A nanobody against bacterial endonuclease MutS2, variant by variant

The target is bacterial endonuclease MutS2, or possibly one domain of it: MDSKNVQTDAVELEPVEIEINGVLDLHQFSPKNTKDVVSVYLDECLALGIDTVRIIHGKGVGIQRQIVHSVLKRHPAVVEFKDADSWAGGWGATVVSLDLSHRLSEEQGV

The starting binder is a nanobody of 125 residues: QVQLQESGGGLVQAGGSLRLSCTTSGFTSSLRILSWFRQAPGEEREFVGAIYIAGGRTDYADSVKGRFTISRDNAKNTFYLQMNSLKTEDTAVYYCAATSFLYFGPNDAEGYDYWGQGTQVTVSS

In silico complex, binder last:
Amino acid sequence: MDSKNVQTDAVELEPVEIEINGVLDLHQFSPKNTKDVVSVYLDECLALGIDTVRIIHGKGVGIQRQIVHSVLKRHPAVVEFKDADSWAGGWGATVVSLDLSHRLSEEQGV
Amino acid sequence: QVQLQESGGGLVQAGGSLRLSCTTSGFTSSLRILSWFRQAPGEEREFVGAIYIAGGRTDYADSVKGRFTISRDNAKNTFYLQMNSLKTEDTAVYYCAATSFLYFGPNDAEGYDYWGQGTQVTVSS
Repeated sequence: MDSKNVQTDAVELEPVEIEINGVLDLHQFSPKNTKDVVSVYLDECLALGIDTVRIIHGKGVGIQRQIVHSVLKRHPAVVEFKDADSWAGGWGATVVSLDLSHRLSEEQGV
Repeated sequence: QVQLQESGGGLVQAGGSLRLSCTTSGFTSSLRILSWFRQAPGEEREFVGAIYIAGGRTDYADSVKGRFTISRDNAKNTFYLQMNSLKTEDTAVYYCAATSFLYFGPNDAEGYDYWGQGTQVTVSS
């Protein structure tokens, strides 16, 4: 109903390159992809030994924040998470602590 | 610096199965995504599926979901494309591709730095 044409997989969104530096800005992604993007980024941070991640999701009506927090509650390597300090985004960003001893094996997911 | 070599292609009857291999060599520890693409004669290259190497998450084109599976061997140098319930429309040259950059939306061939030379899969009715 919102779309008047059929969009095929052959005409996909441009790839969004994500720098793995401990900061993930979600403004480039639609909310439907937030769950997968966050999960992939956390796994890649673990592989690189990054144990603190700041996820910028914005303040809006809180939909992306809720999705982010849901993913974090389920991720086995997440020790804790909290809203960022006021000048680091406040409740528009979430700071995540990871347990590096929970690194995923390249041979098999858990 | 990374080399990819496909193998395992061949002729198979519709409804059958085939497993392709992509052997990786060189500085492979930096690889972040490995994908399979395919191209039939006179058609554009089509995304088949990808694996995010660190976490093991996979993503597949709708046309192959439930039939194709990407996996990795225990030695970490070979990736597989298991193709089940093959159809004549699966006939194509299959390529593996890889990149050292993490990105979302793994279905764009332009995001891949390393490519194999391809292996032919022919599905007969």

Numbering runs sequentially along each chain and follows no antibody scheme. The structures and the changes in binding are all computed, and none has been measured.

The site on the target combines a loop, L13 to I20, with a helical surface from N33 to L48 and the nearby F29. It mixes hydrophobic and acidic side chains. The binder's CDR3 lies along the loop, where its L102 and F104 form main-chain hydrogen bonds with target I18 and V16. From CDR2, Y52, A54 and R57 rest on target V40, E44 and S39 respectively, and R32 of CDR1 forms a salt bridge with target E44. This is the initial working design, and each variant is built on and compared with the working design of the moment.

We begin with I53Y/F104L. Binder I53 has no stable contact with the target, while F104, besides its hydrogen bond, sits against target F29, N33, D36 and V37. Predicted binding goes down sharply. The variant cannot be placed reliably on the target, so there are no new contacts to read. Losing the phenyl ring is a plausible cause, but the pair does not separate it from I53Y.

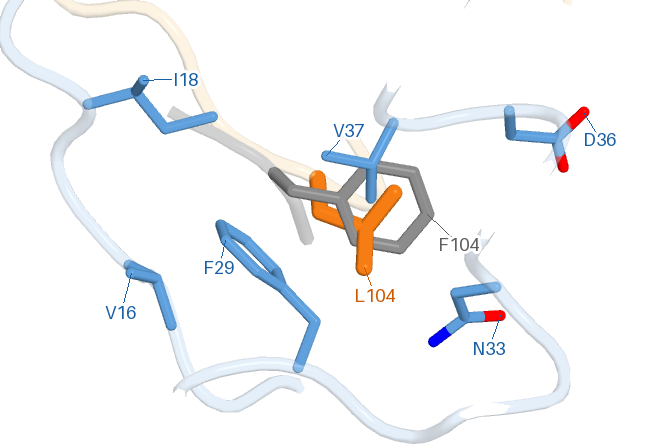
F104L beside target F29, N33, D36 and V37, with the old side chain gray, the new one orange and target residues blue. Here and below, any dashes link polar atoms that lie close in one sampled model; the text counts only contacts that most of the models share.

R57L/L102Y changes the arginine on target S39 and the leucine lying against target I20 and E44. Relative to the working design, modelled binding deteriorates greatly, and no convincing complex forms. Tyrosine may be too large for the leucine's place, or removing a positive charge near an acidic helix may hurt.

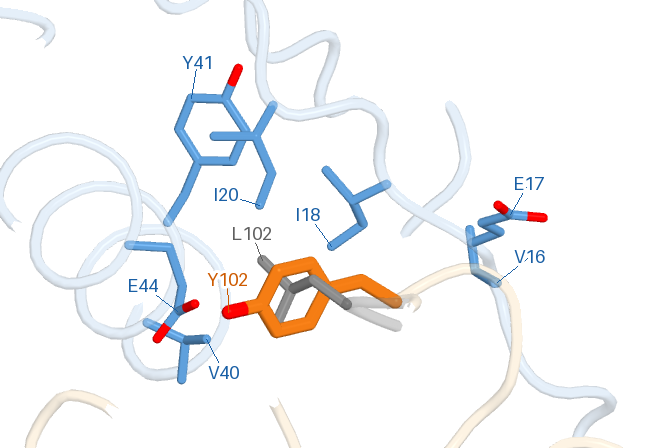
L102Y laid onto the working design's pose, near target I18, I20, V40 and E44.

F101K replaces a CDR3 phenylalanine that leans on target E17. Predicted affinity turns out much higher, and this becomes the working design. The lysine leans on the same glutamate with no salt bridge evident, so the contacts alone do not explain the gain. A flexible, positive side chain probably suits this acidic neighbourhood better than a hydrophobic ring.

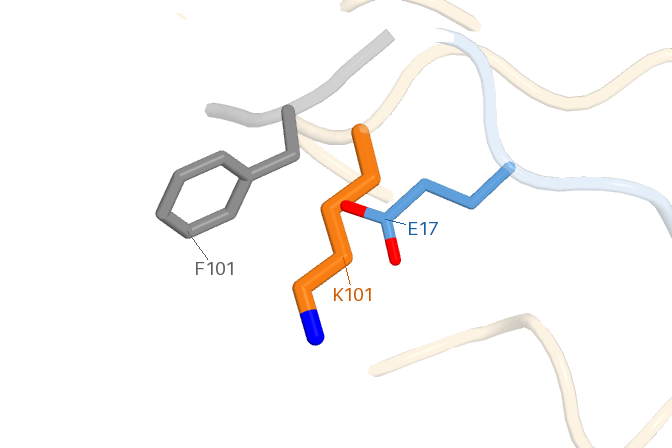
F101K next to target E17.

L102F alters a leucine that now touches target I18, I20, V40 and E44. Of the two, the working design is the better predicted binder. Phenylalanine keeps those partners and the main-chain bond, but its surroundings change: binder R32 leaves target I20, binder A54 leaves target E44, and the backbone of binder G55 gains a hydrogen bond to that glutamate. The larger ring seems to fit only at its neighbours' expense.

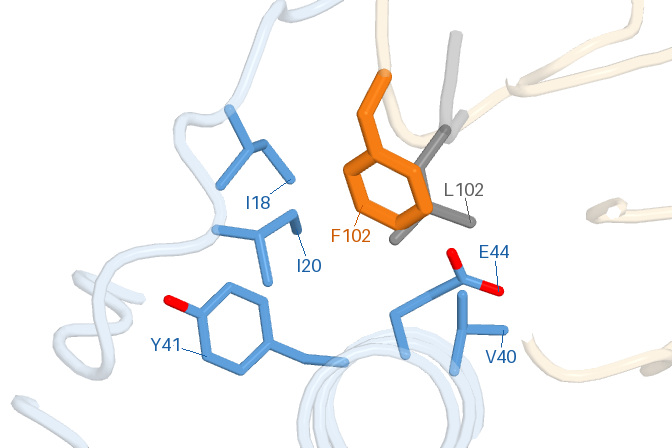
L102F among target I18, I20, V40, Y41 and E44.

Y103N/Y112F replaces two CDR3 tyrosines. Y103 lies along target P15, V16 and E17, whereas Y112 has no regular partner. With both substitutions, the hold on the target is expected to weaken severely. The binder shifts, N103 reaches only target P15, and binder F104 loses target N33 and D36. Since F112 also stays off the target, the missing ring at 103 is the likelier cause, though it is not isolated here.

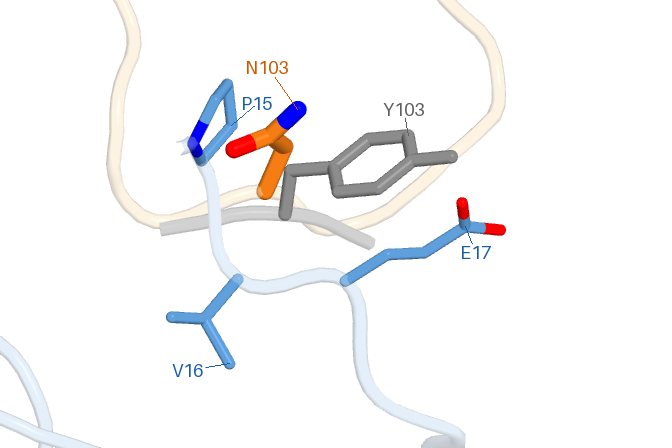
Y103N against target P15, V16 and E17.

R57T/Y103F removes the hydroxyl from that same Y103, along with an arginine now salt-bridged to target D36. Predicted binding stays about where it was, and the working design is kept. T57 touches target V40, F103 retains only target P15, and binder F104 loses target D36. That these losses cost so little suggests that an aromatic ring suffices at 103 and that R57 is replaceable, although one substitution could be offsetting the other.

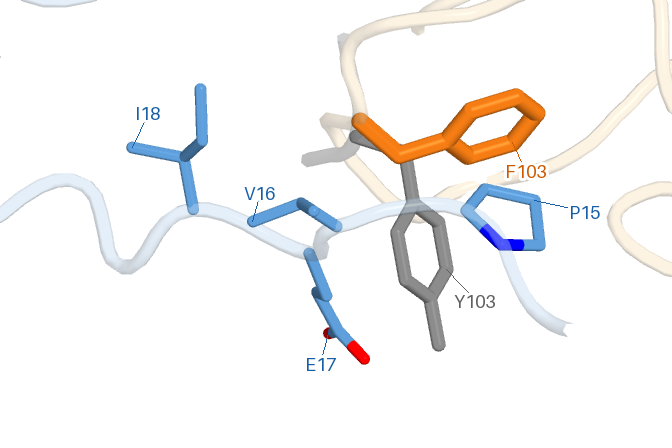
Y103F alongside target P15, V16, E17 and I18.

G55N adds a side chain to a CDR2 glycine that just grazes target D43. Against the working design, computed binding deteriorates badly, and no dependable bound arrangement emerges. There may be too little room beside the helix, or the CDR2 turn may need a backbone shape that glycine adopts most easily.

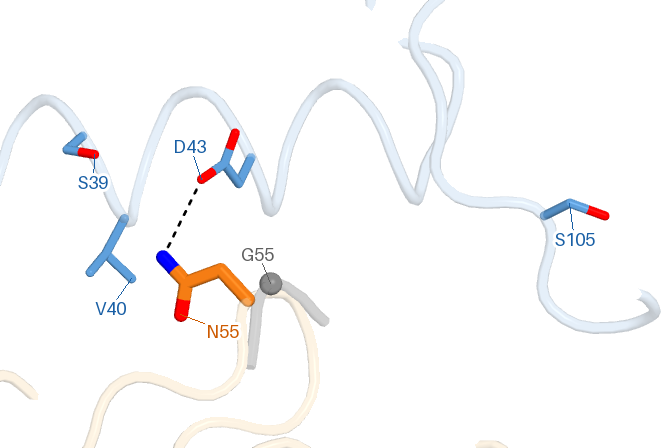
G55N near target S39, V40 and D43.

E110R reverses the charge of a CDR3 residue with no lasting target contact. Predicted affinity comes out higher, and the substitution joins F101K in the working design. The arginine lies against target E14, forms a salt bridge with it and hydrogen-bonds to the backbone of target L13. It probably turns a repulsion from the acidic loop into an attraction, while extending the interface.

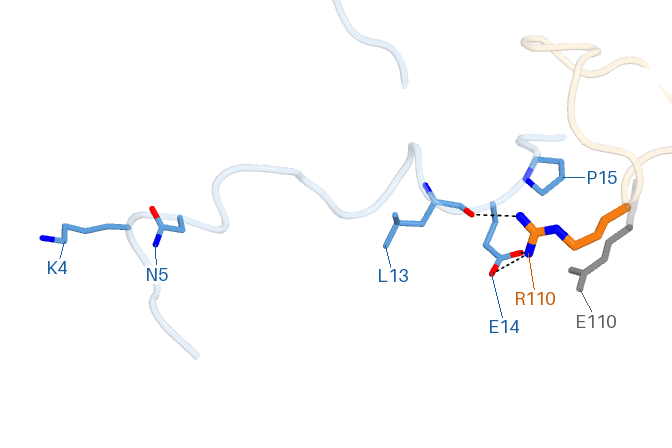
E110R with target L13, E14 and P15.

Y103L puts an aliphatic side chain where the tyrosine covers target P15, V16 and E17. Between the two, the working design is predicted to be by far the better binder. Leucine keeps target P15 and E17 but loses V16. Elsewhere, binder L102 gains contact with target V40 and binder F104 gains a main-chain bond to target V16, which does not make up the difference. Hydrophobicity alone appears insufficient at 103, perhaps because a flat ring stacks better on proline.

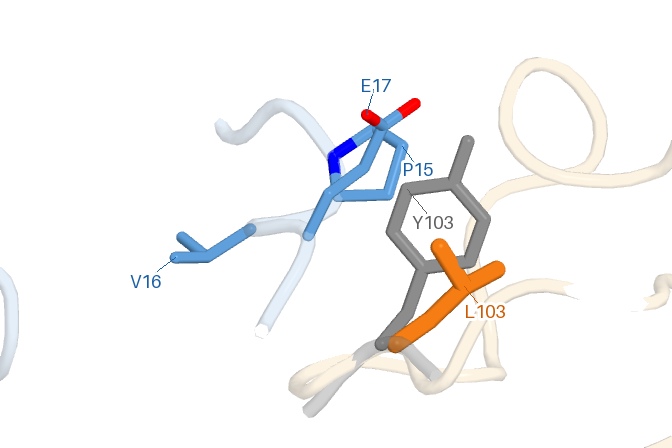
Y103L beside target P15, V16 and E17.

K101H exchanges the lysine resting on target E17 for histidine. With this change, the modelled association weakens greatly, and the binder finds no well-defined position. Histidine is shorter and mostly uncharged at neutral pH, so the result fits the idea that lysine's advantage over phenylalanine lies in charge and flexibility.

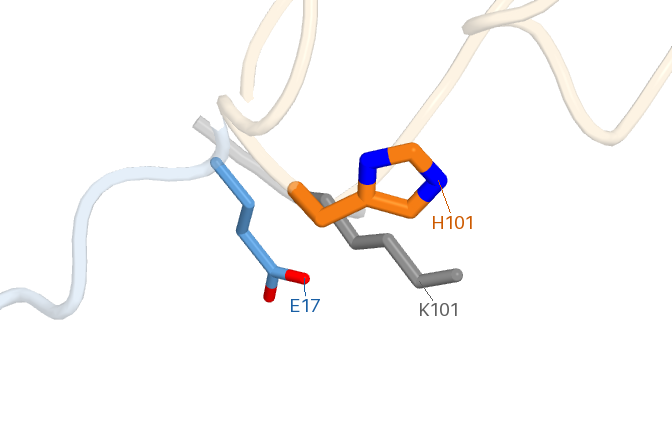
K101H laid onto the working design's pose, next to target E17.

Y103R brings a positive charge to the tyrosine's place on target P15, V16 and E17. Predicted binding goes down steeply. R103 touches target P15 and E17 without forming a salt bridge. In CDR2, R57 trades target S39 and D43 for a salt bridge with D36, and A54 picks up target D43. Even beside a glutamate, charge apparently cannot stand in for the aromatic ring.

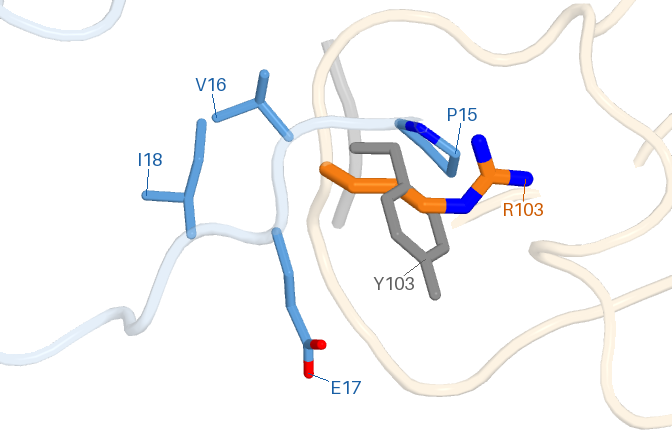
Y103R along target P15, V16, E17 and I18.

F104L, this time alone, replaces the ring seated on target F29, N33, D36 and V37. Compared with the working design, predicted binding deteriorates. Leucine holds on to the hydrophobic F29 and V37 but loses N33 and D36, so it seems to have suitable chemistry while filling too little of the space.

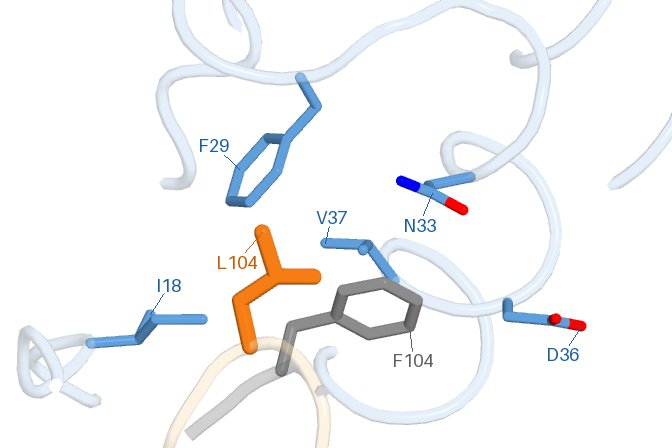
F104L among target I18, F29, N33, D36 and V37.

A54W/F104S enlarges the alanine on target E44 and shrinks the phenylalanine on target F29, N33, D36 and V37. Computed affinity turns out far lower, with no trustworthy placement of the binder. Serine would leave the hydrophobic patch largely uncovered and tryptophan could crowd the helix, so either or both may be responsible.

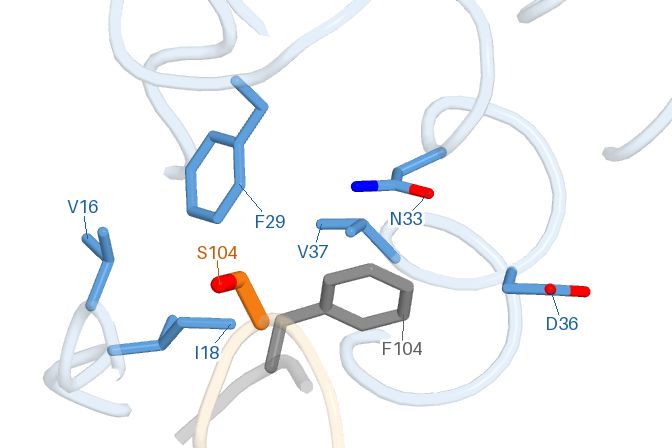
F104S facing target F29, N33, D36 and V37.

A109E/G111I changes the CDR3 residues on either side of R110. A109 has no consistent target contact, and G111 only brushes target P15. Here the better predicted binder is the variant, and both substitutions enter the working design. I111 settles on target P15 as binder D108 leaves it, while E109 remains without a partner. Hydrophobic cover for the proline is the natural explanation, but an indirect contribution from E109 cannot be excluded.

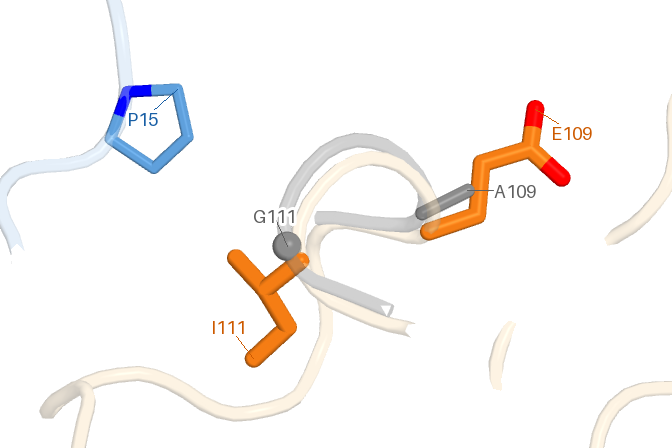
G111I and A109E with target P15.

R57I/F104R replaces an arginine that now lies on target S39 and V40 and pairs with D43, together with the ring on target F29, N33, D36 and V37. Binding is expected to weaken markedly. I57 keeps target S39 and V40 but cannot make the salt bridge, and binder A54 gains contact with target D43. R104 hydrogen-bonds to the backbone of target Q28 and keeps only F29 of the old partners. A charge probably suits this patch poorly, though the change at 57 may add to the cost.

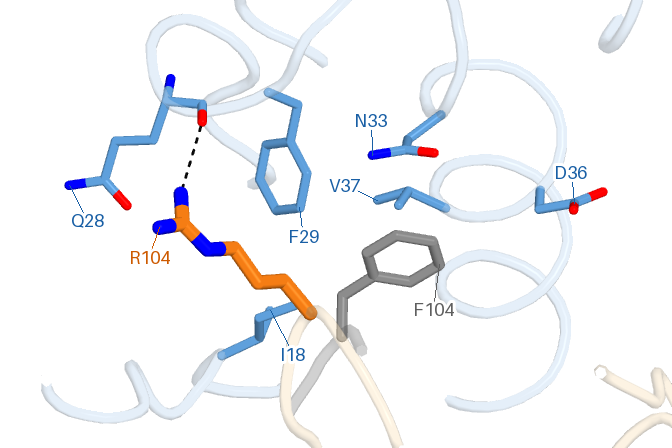
F104R near target Q28, F29, N33, D36 and V37.

A54F puts a ring in place of the methyl group touching target E44. Predicted binding drops a long way. The phenylalanine lies farther along the helix, on target A47 and L48, and binder R32 loses target I20. The new hydrophobic contacts apparently do not repay the disturbance to the close fit around target E44.

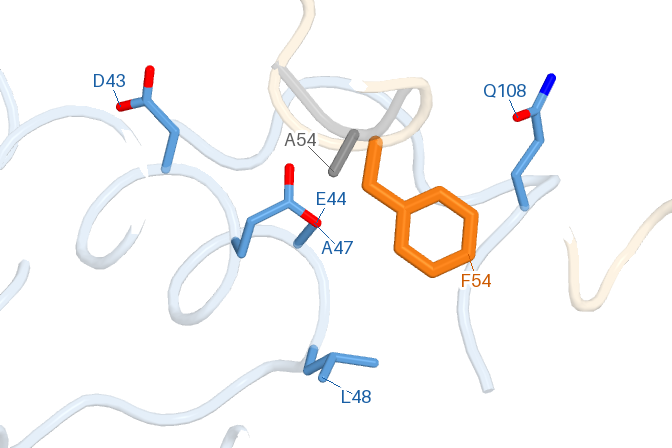
A54F beside target D43, E44, A47 and L48.

The best design overall carries F101K/A109E/E110R/G111I, has a confidently modelled interface and is predicted to bind far better than the start: QVQLQESGGGLVQAGGSLRLSCTTSGFTSSLRILSWFRQAPGEEREFVGAIYIAGGRTDYADSVKGRFTISRDNAKNTFYLQMNSLKTEDTAVYYCAATSKLYFGPNDERIYDYWGQGTQVTVSS

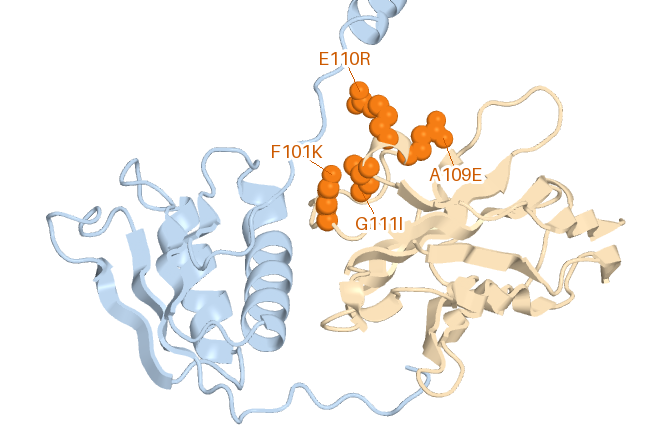
The whole final complex, with the target pale blue, the binder pale orange and the side chains that differ from the start as orange spheres.

For this target, the predictions favor a hydrophobic CDR3 core at binder positions 102 to 104. Leucine does best at 102, against target I18, I20 and E44, with a main-chain bond to I18. Position 103 wants an aromatic ring on target P15, either tyrosine or apparently phenylalanine, and 104 wants phenylalanine spanning target F29, N33, D36 and V37.

Around that core, they favor positive side chains near the target's acidic loop, lysine at 101 and arginine at 110. Isoleucine at 111 on target P15 is also favored, at least in company with E109. On the helical side, binder R32 and Y52 meet target E44 and V40 but are never varied, 57 seems to allow some latitude, and 54 and 55 are best left as alanine and glycine. The predictions argue against adding bulk at 54, 55 or 102, placing a ring at 101, or giving up the rings at 103 and 104, even for a positive charge.